# Designing a nanobody against a bacterial EndoU protein

The target is an EndoU nuclease domain-containing protein from Bacilli.

Target sequence, possibly one domain of the protein: MKHVRDRHYNPSKNAGQFTIPESDLKNILQSKPVVNTPVKQIESGGVERVIDIGKNVGTVKPSLGGQPTTWIKVITDKAGNIITTYPVPKP

Starting nanobody, numbered sequentially along the chain: EVQLVESGGGLVQPGRSLTLSCAASGSIDDDDNMGWYRQAPGKQRELVAAITSDFKLYADSVKGRFTISRDNAKNSIYLQMNSLRPEDTALYYCARLEEGVEPDYYWGQGTQVTVSS

All structures and binding effects described here are predicted by computation, and none has been measured.

## The nanobody's binding loops

What happens when p.Gly100Trp puts the largest side chain in place of the smallest, in the binder's CDR3? The replacement is predicted to destabilize the complex relative to the starting design, our baseline. Neither sequence can be placed reliably on the target, so there are no contacts to explain why.

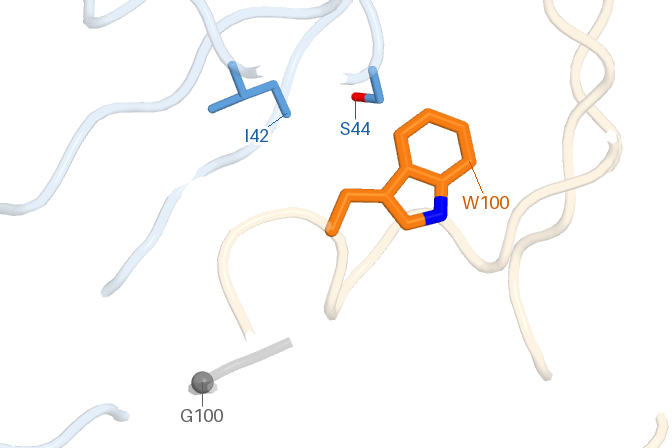
The site of p.Gly100Trp, with the old binder laid onto the new pose, the old residue gray, the new one orange, and target Ile42 and Ser44 blue. The close-ups each come from a single predicted structure, whose polar contacts are dashed; the description keeps to bonds found in a majority of the models.

How does p.Leu97Asn fare, trading a hydrophobic CDR3 side chain for a polar amide? It is predicted to be harmful. The leucine's nonpolar surface may matter, but the binding orientation is too uncertain to show that.

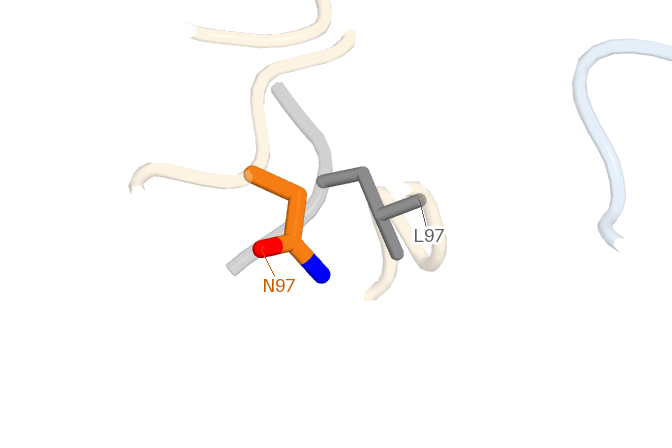
The site of p.Leu97Asn, with the old binder laid onto the new pose and no target residue near enough to draw.

What does p.Asp54Gly do by removing a charge from CDR2 and freeing its backbone? The change is predicted to be harmless but brings no gain, so the baseline stays. The model again offers no trustworthy placement.

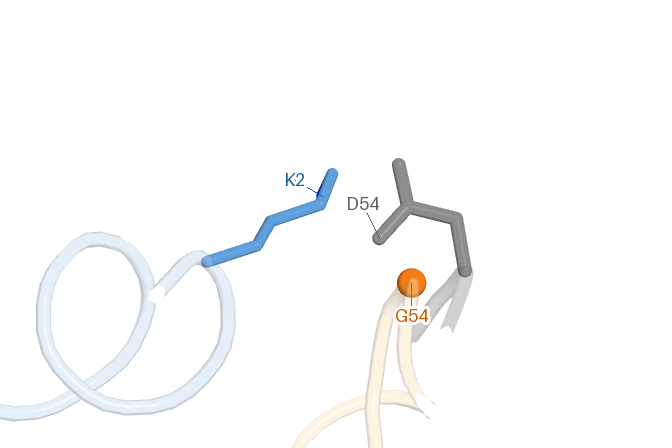
The replacement p.Asp54Gly beside target Lys2.

What if CDR3 gains an aromatic ring through p.Glu98Tyr and a shorter acid through p.Glu102Asp? Together they are predicted to destabilize the complex. With the geometry unresolved and both made at once, neither can be singled out.

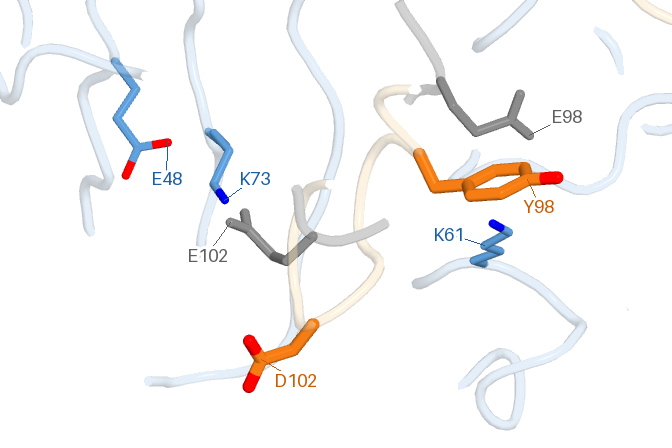
The replacements p.Glu98Tyr and p.Glu102Asp with target Glu48, Lys61 and Lys73.

How does the binder take added bulk in both CDR1 and CDR3, from p.Asp31Tyr and p.Gly100Ile? This variant is predicted to be harmful, and its contacts cannot be read. Like the tryptophan variant it gives up Gly100, which may point to a need for glycine there.

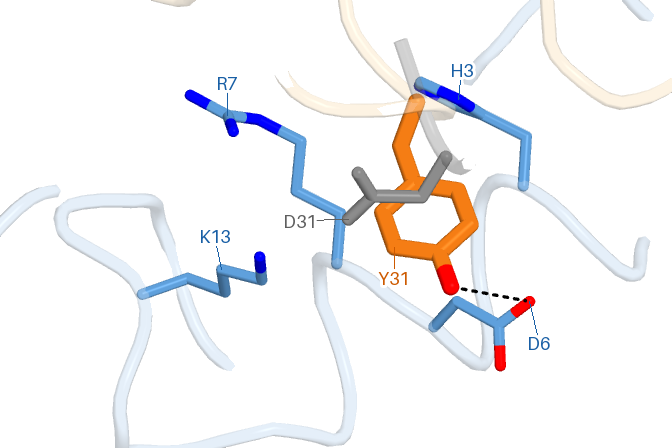
The replacement p.Asp31Tyr among target His3, Asp6, Arg7 and Lys13.

What comes of p.Asp54Asn, which keeps the side chain's shape and removes its charge? The predicted effect is destabilizing, still with no dependable pose. Lost charge alone is an unlikely cause, because glycine is tolerated at the same position.

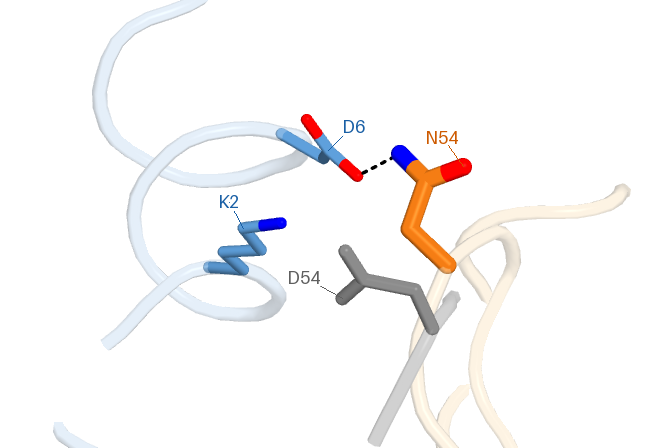
The replacement p.Asp54Asn near target Lys2 and Asp6.

What about trimming CDR3 to plain hydrocarbon side chains with p.Glu102Ala and p.Tyr105Leu? The pair is predicted to be harmful, for reasons the uncertain structure cannot reveal. The starting sequence remains the baseline.

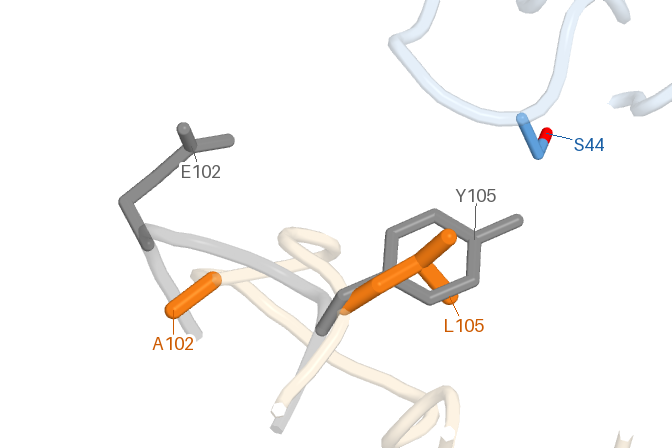
The replacements p.Glu102Ala and p.Tyr105Leu with target Ser44, the old binder laid onto the new pose.

## CDR2 and the neighboring loops

What follows from p.Thr52Ser, which keeps a CDR2 hydroxyl and removes the methyl group beside it? This replacement is predicted to stabilize the complex, and it joins the baseline. The nanobody now has a well-defined position, with Ser52 resting against His3 in a target helix. The smaller, unbranched side chain plausibly lets CDR2 approach the histidine ring more easily.

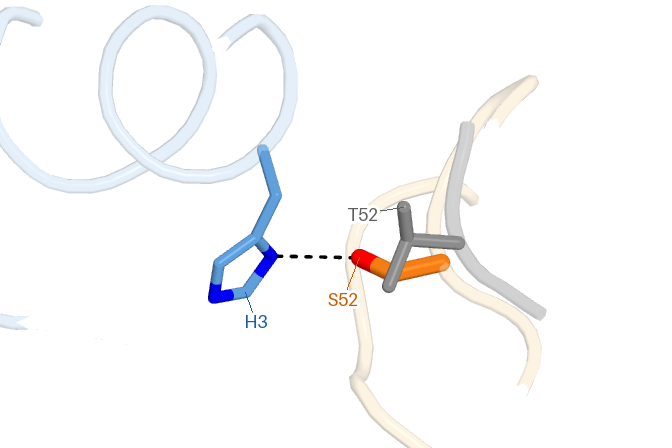
The replacement p.Thr52Ser next to target His3.

Binder Asn33 now hydrogen-bonds to the backbone of target Ile83, while binder Phe55 has no consistent partner. What do p.Asn33Ile and p.Phe55Trp do together? They are predicted to destabilize the complex, and the pose becomes uncertain again. Isoleucine's side chain cannot hydrogen-bond, which is a possible cause, although this variant does not separate the two changes.

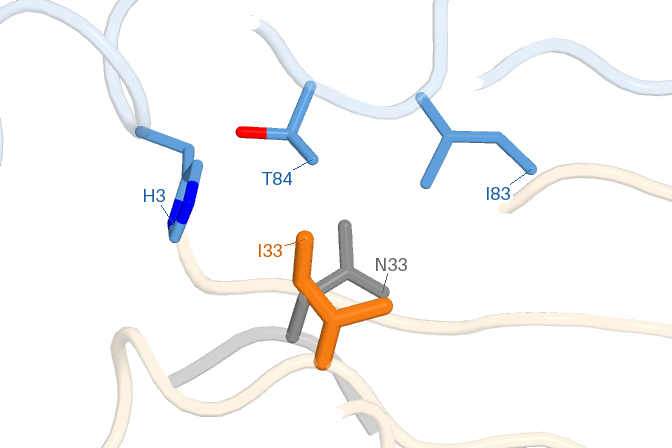
The p.Asn33Ile site of the paired variant, with target His3, Ile83 and Thr84.

And what does p.Asn33Ile do alone, giving up the same bond to target Ile83? It too is predicted to be harmful and leaves no reliable pose. In this baseline, at least, the amide seems to help hold CDR1 in place.

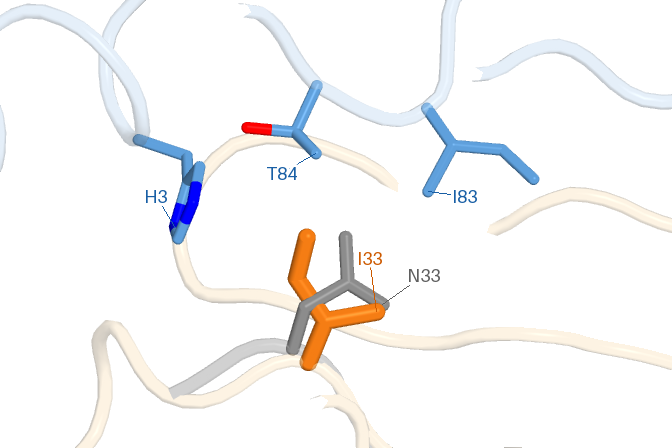
The single replacement p.Asn33Ile with target His3, Ile83 and Thr84.

Binder Asp32 forms a salt bridge with target Arg7, and binder Gly100 grazes target Leu64 and Tyr86. How do p.Asp32Pro and p.Gly100Ser fare? The prediction is a strongly destabilized complex with no settled orientation. Proline removes the charge and restricts the backbone, while serine may hinder a turn that glycine allows. Either could contribute.

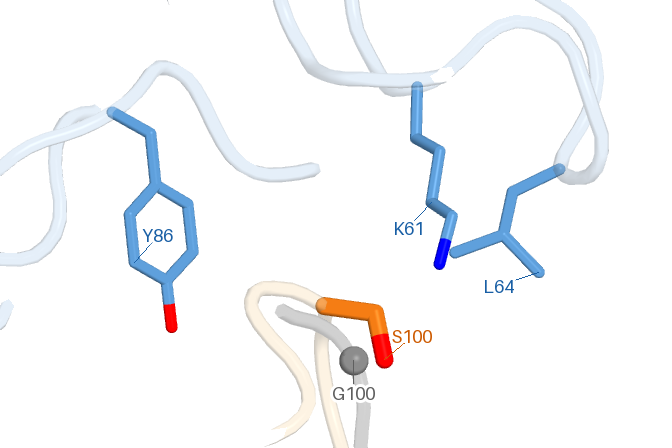
The replacement p.Gly100Ser with target Lys61, Leu64 and Tyr86.

Binder Asp104 makes a salt bridge with target Lys73, lies against Ile75 and hydrogen-bonds to Tyr86, but it also sits near the target's negatively charged Glu48. What happens when p.Asp104Lys reverses its charge and p.Phe55Trp enlarges the unengaged CDR2 ring? The pair is predicted to stabilize the complex greatly, and both replacements enter the baseline.

Trp55 nestles against target Lys2, His3 and Ile83, whereas Lys104 only brushes target Glu43. The nanobody also shifts. Its Tyr37 moves from target Ser44 to Gly45, its Arg45 gains a backbone hydrogen bond with target Lys78, and its Glu99 gains a hydrogen bond to target His3. In exchange, binder Glu46 loses a salt bridge to target Lys78, and binder Leu97 leaves target Thr84.

The broad indole may cover surface that phenylalanine misses, and removing the aspartate may relieve repulsion. Neither replacement is tested alone, so the credit belongs to the pair.

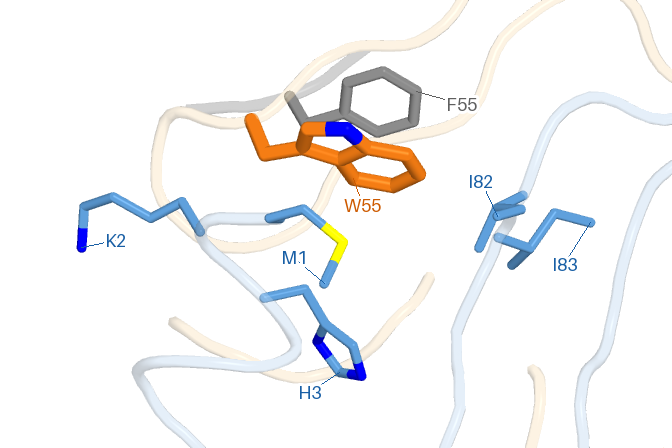
The replacement p.Phe55Trp with target Met1, Lys2, His3, Ile82 and Ile83.

## CDR3 and the target's strands

Binder Glu99 hydrogen-bonds to target His3, His8 and Thr84 and lies against Thr84 and Tyr86. Binder Pro103 sits on target Ile42, Glu48, Lys73 and Ile75. What is the effect of p.Glu99Val with p.Pro103Trp? It is predicted to be very harmful, and no clear pose survives. Valine cannot sustain the polar network, and tryptophan may be too large for the space that proline fills.

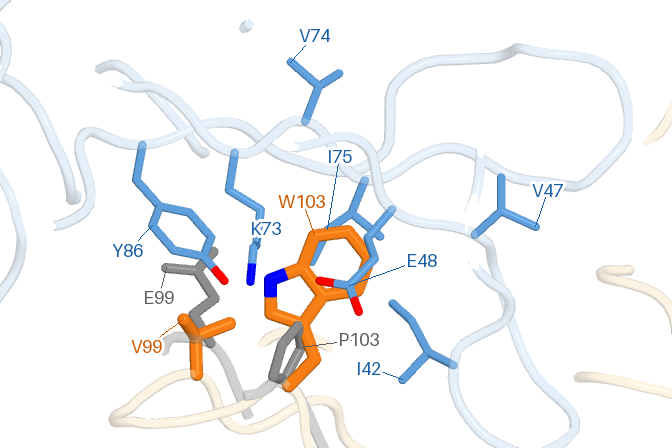
The replacements p.Glu99Val and p.Pro103Trp laid onto the baseline pose, with target residues including Ile42, Glu48, Lys73, Ile75 and Tyr86.

Binder Asn33 still bonds to target Ile83, and binder Gly100 now makes a backbone hydrogen bond to target Tyr86. How do p.Asn33Gly and p.Gly100Ala change matters? They are predicted to destabilize the complex severely, leaving its geometry in doubt. Glycine at 33 offers neither an amide nor a packing surface. Every variant that replaces Gly100 also fares worse, suggesting that even a methyl group may be unwelcome, though only tryptophan is tested there alone.

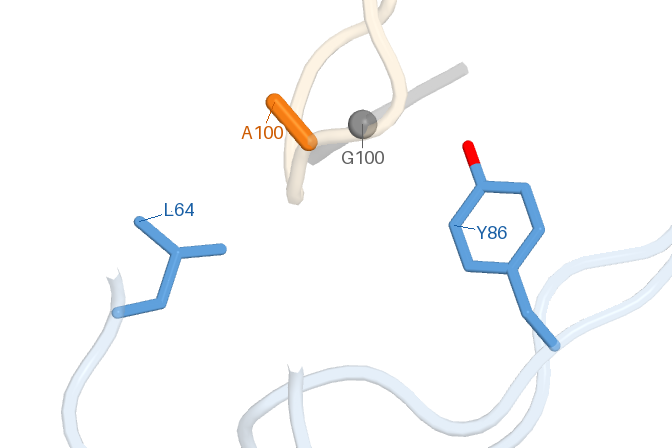
The replacement p.Gly100Ala beside target Leu64 and Tyr86.

Binder Tyr105 lies across target Ile42, Gly45 and Gly46, with hydrogen bonds from its backbone to target Glu43 and from its side chain to the Gly46 backbone. What if p.Tyr105Trp enlarges that ring while p.Glu99Leu replaces the acid facing the target's histidines? A strongly harmful effect is predicted, with no credible placement. Losing both the carboxylate and the hydroxyl probably costs more than added hydrophobic surface can repay.

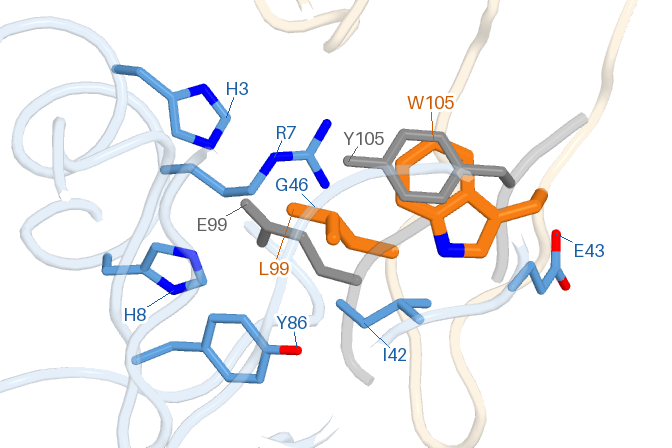
The replacements p.Glu99Leu and p.Tyr105Trp laid onto the baseline pose, with target residues including His3, His8, Ile42, Gly46 and Tyr86.

Binder Leu97 touches target Ile75, and binder Tyr105 covers the patch around target Ile42. How do these sites take the charges of p.Leu97Glu and p.Tyr105Lys? The variant is predicted to destabilize the complex sharply, and its pose is unresolved. Burying charges against largely nonpolar surfaces means stripping away their water with little in return, a likely penalty here.

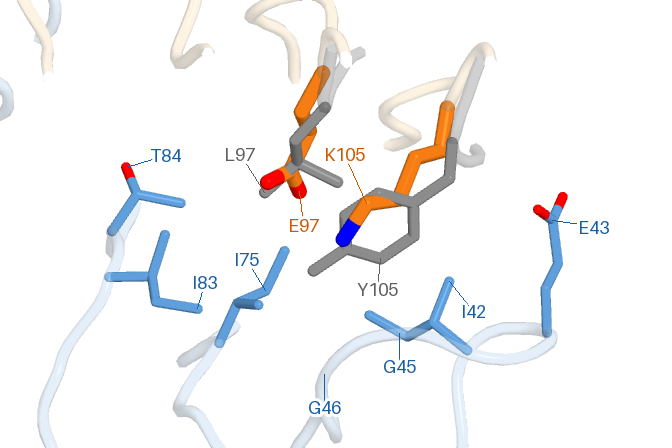
The replacements p.Leu97Glu and p.Tyr105Lys laid onto the baseline pose, with target residues including Ile42, Gly45, Gly46 and Ile75.

## The helix side and the strand side

Binder Ser53 hydrogen-bonds to target Asp6, while binder Lys104 only skims target Glu43. What do p.Ser53Tyr and p.Lys104Tyr bring? They are predicted to be very harmful.

Neither ring finds much to hold: Tyr53 makes glancing contact with target Lys2 and Asp6, and Tyr104 with target Glu43. Binder Glu98 and Glu99 gain salt bridges to target Lys61 and Arg7, respectively. However, binder Tyr37 slips from target Gly45 back to Ser44, and binder Arg45 loses its contacts with target Ser44 and Lys78. The extra bulk may unseat the framework, and new salt bridges need not mean a better design.

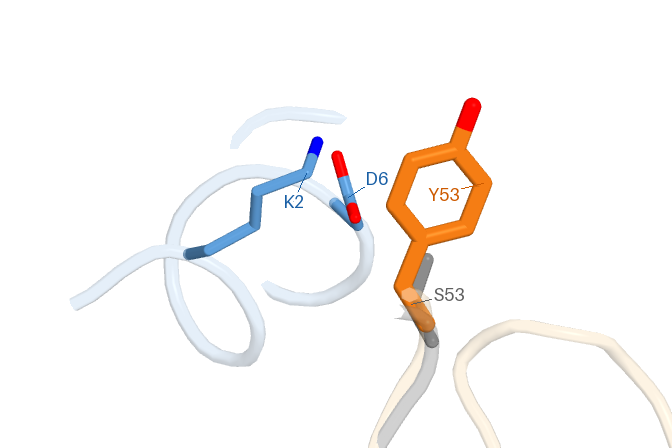
The replacement p.Ser53Tyr near target Lys2 and Asp6.

What does p.Tyr105Ser do alone, keeping a hydroxyl but removing the ring that covers target Ile42, Gly45 and Gly46? A large destabilization is predicted, and the nanobody loses its defined position. Glycines leave the target's backbone exposed to a flat ring, and serine is probably too short either to cover it or to reach tyrosine's hydrogen-bond partner.

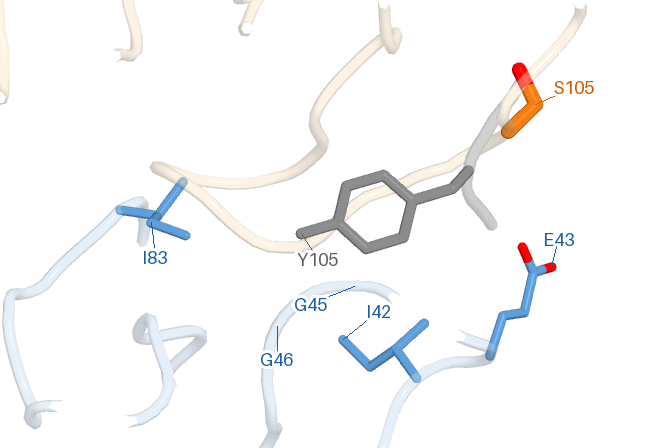
The replacement p.Tyr105Ser laid onto the baseline pose, with target Ile42, Glu43, Gly45, Gly46 and Ile83.

Binder Glu102 sits near another acid, target Glu48, and binder Asn33 keeps its bond to the backbone of target Ile83. What results from p.Asn33Ile with p.Glu102Tyr? The combination is predicted to be helpful and becomes the baseline.

Ile33 fits against target His3, Ile83 and Thr84, while Tyr102 just reaches target Lys73. Salt bridges form between binder Asp54 and target Lys2 and between binder Glu99 and target Arg7, although binder Ser53 loses its bond to target Asp6. Relief of repulsion at 102 and new packing at 33 may both contribute. Since p.Asn33Ile is predicted to be harmful in an earlier baseline, its value appears to depend on its surroundings, or else the change at 102 outweighs its cost.

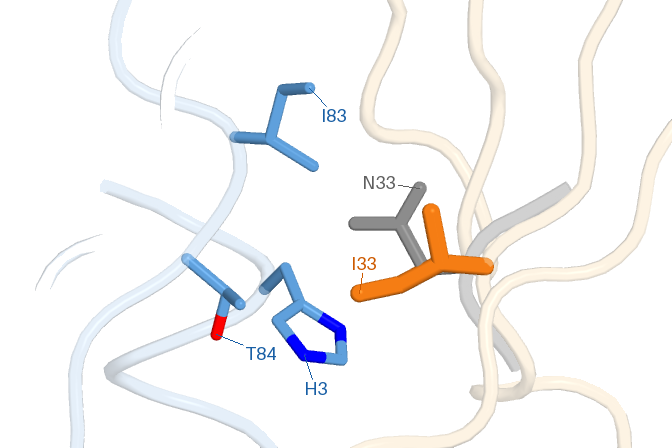
The replacement p.Asn33Ile among target His3, Ile83 and Thr84.

## The interface as a whole

The best design carries p.Asn33Ile, p.Thr52Ser, p.Phe55Trp, p.Glu102Tyr and p.Asp104Lys. It is predicted to form a far more stable complex than the starting nanobody, with a confidently modelled interface.

Its sequence is: EVQLVESGGGLVQPGRSLTLSCAASGSIDDDDIMGWYRQAPGKQRELVAAISSDWKLYADSVKGRFTISRDNAKNSIYLQMNSLRPEDTALYYCARLEEGVYPKYYWGQGTQVTVSS

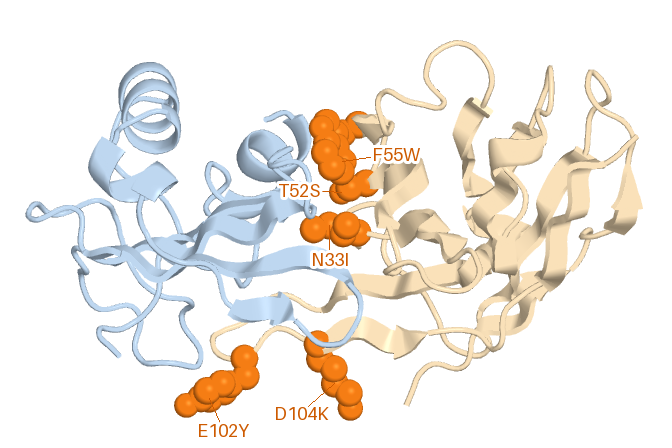
The whole complex, with the target pale blue, the binder pale orange and the side chains that differ from the start as orange spheres.

Around target His3 and Ile83, the predictions favor a small serine at binder position 52 and, in combination with the other retained replacements, tryptophan at 55 and isoleucine at 33. The best model also keeps acids at 31 and 32, which pair with target Arg7, with Asp31 reaching target Lys13 as well.

In CDR3, the predictions favor tyrosine at 105 over target Ile42, Gly45 and Gly46, hydrophobic leucine at 97 against target Ile75, and glycine at 100 beside target Tyr86. Paired replacements also support a glutamate at 99 for target His3, Arg7, His8 and Thr84, and a compact proline at 103. Framework residues Tyr37, Arg45 and Trp107 add modelled contacts around target Ser44 and Gly45.

The predictions lean against acids at 102 and 104 near target Glu48, charges on the nonpolar patches, and tyrosines placed together at 53 and 104. They also favor judging each replacement in context, since the same one can appear in both a harmful and a helpful variant.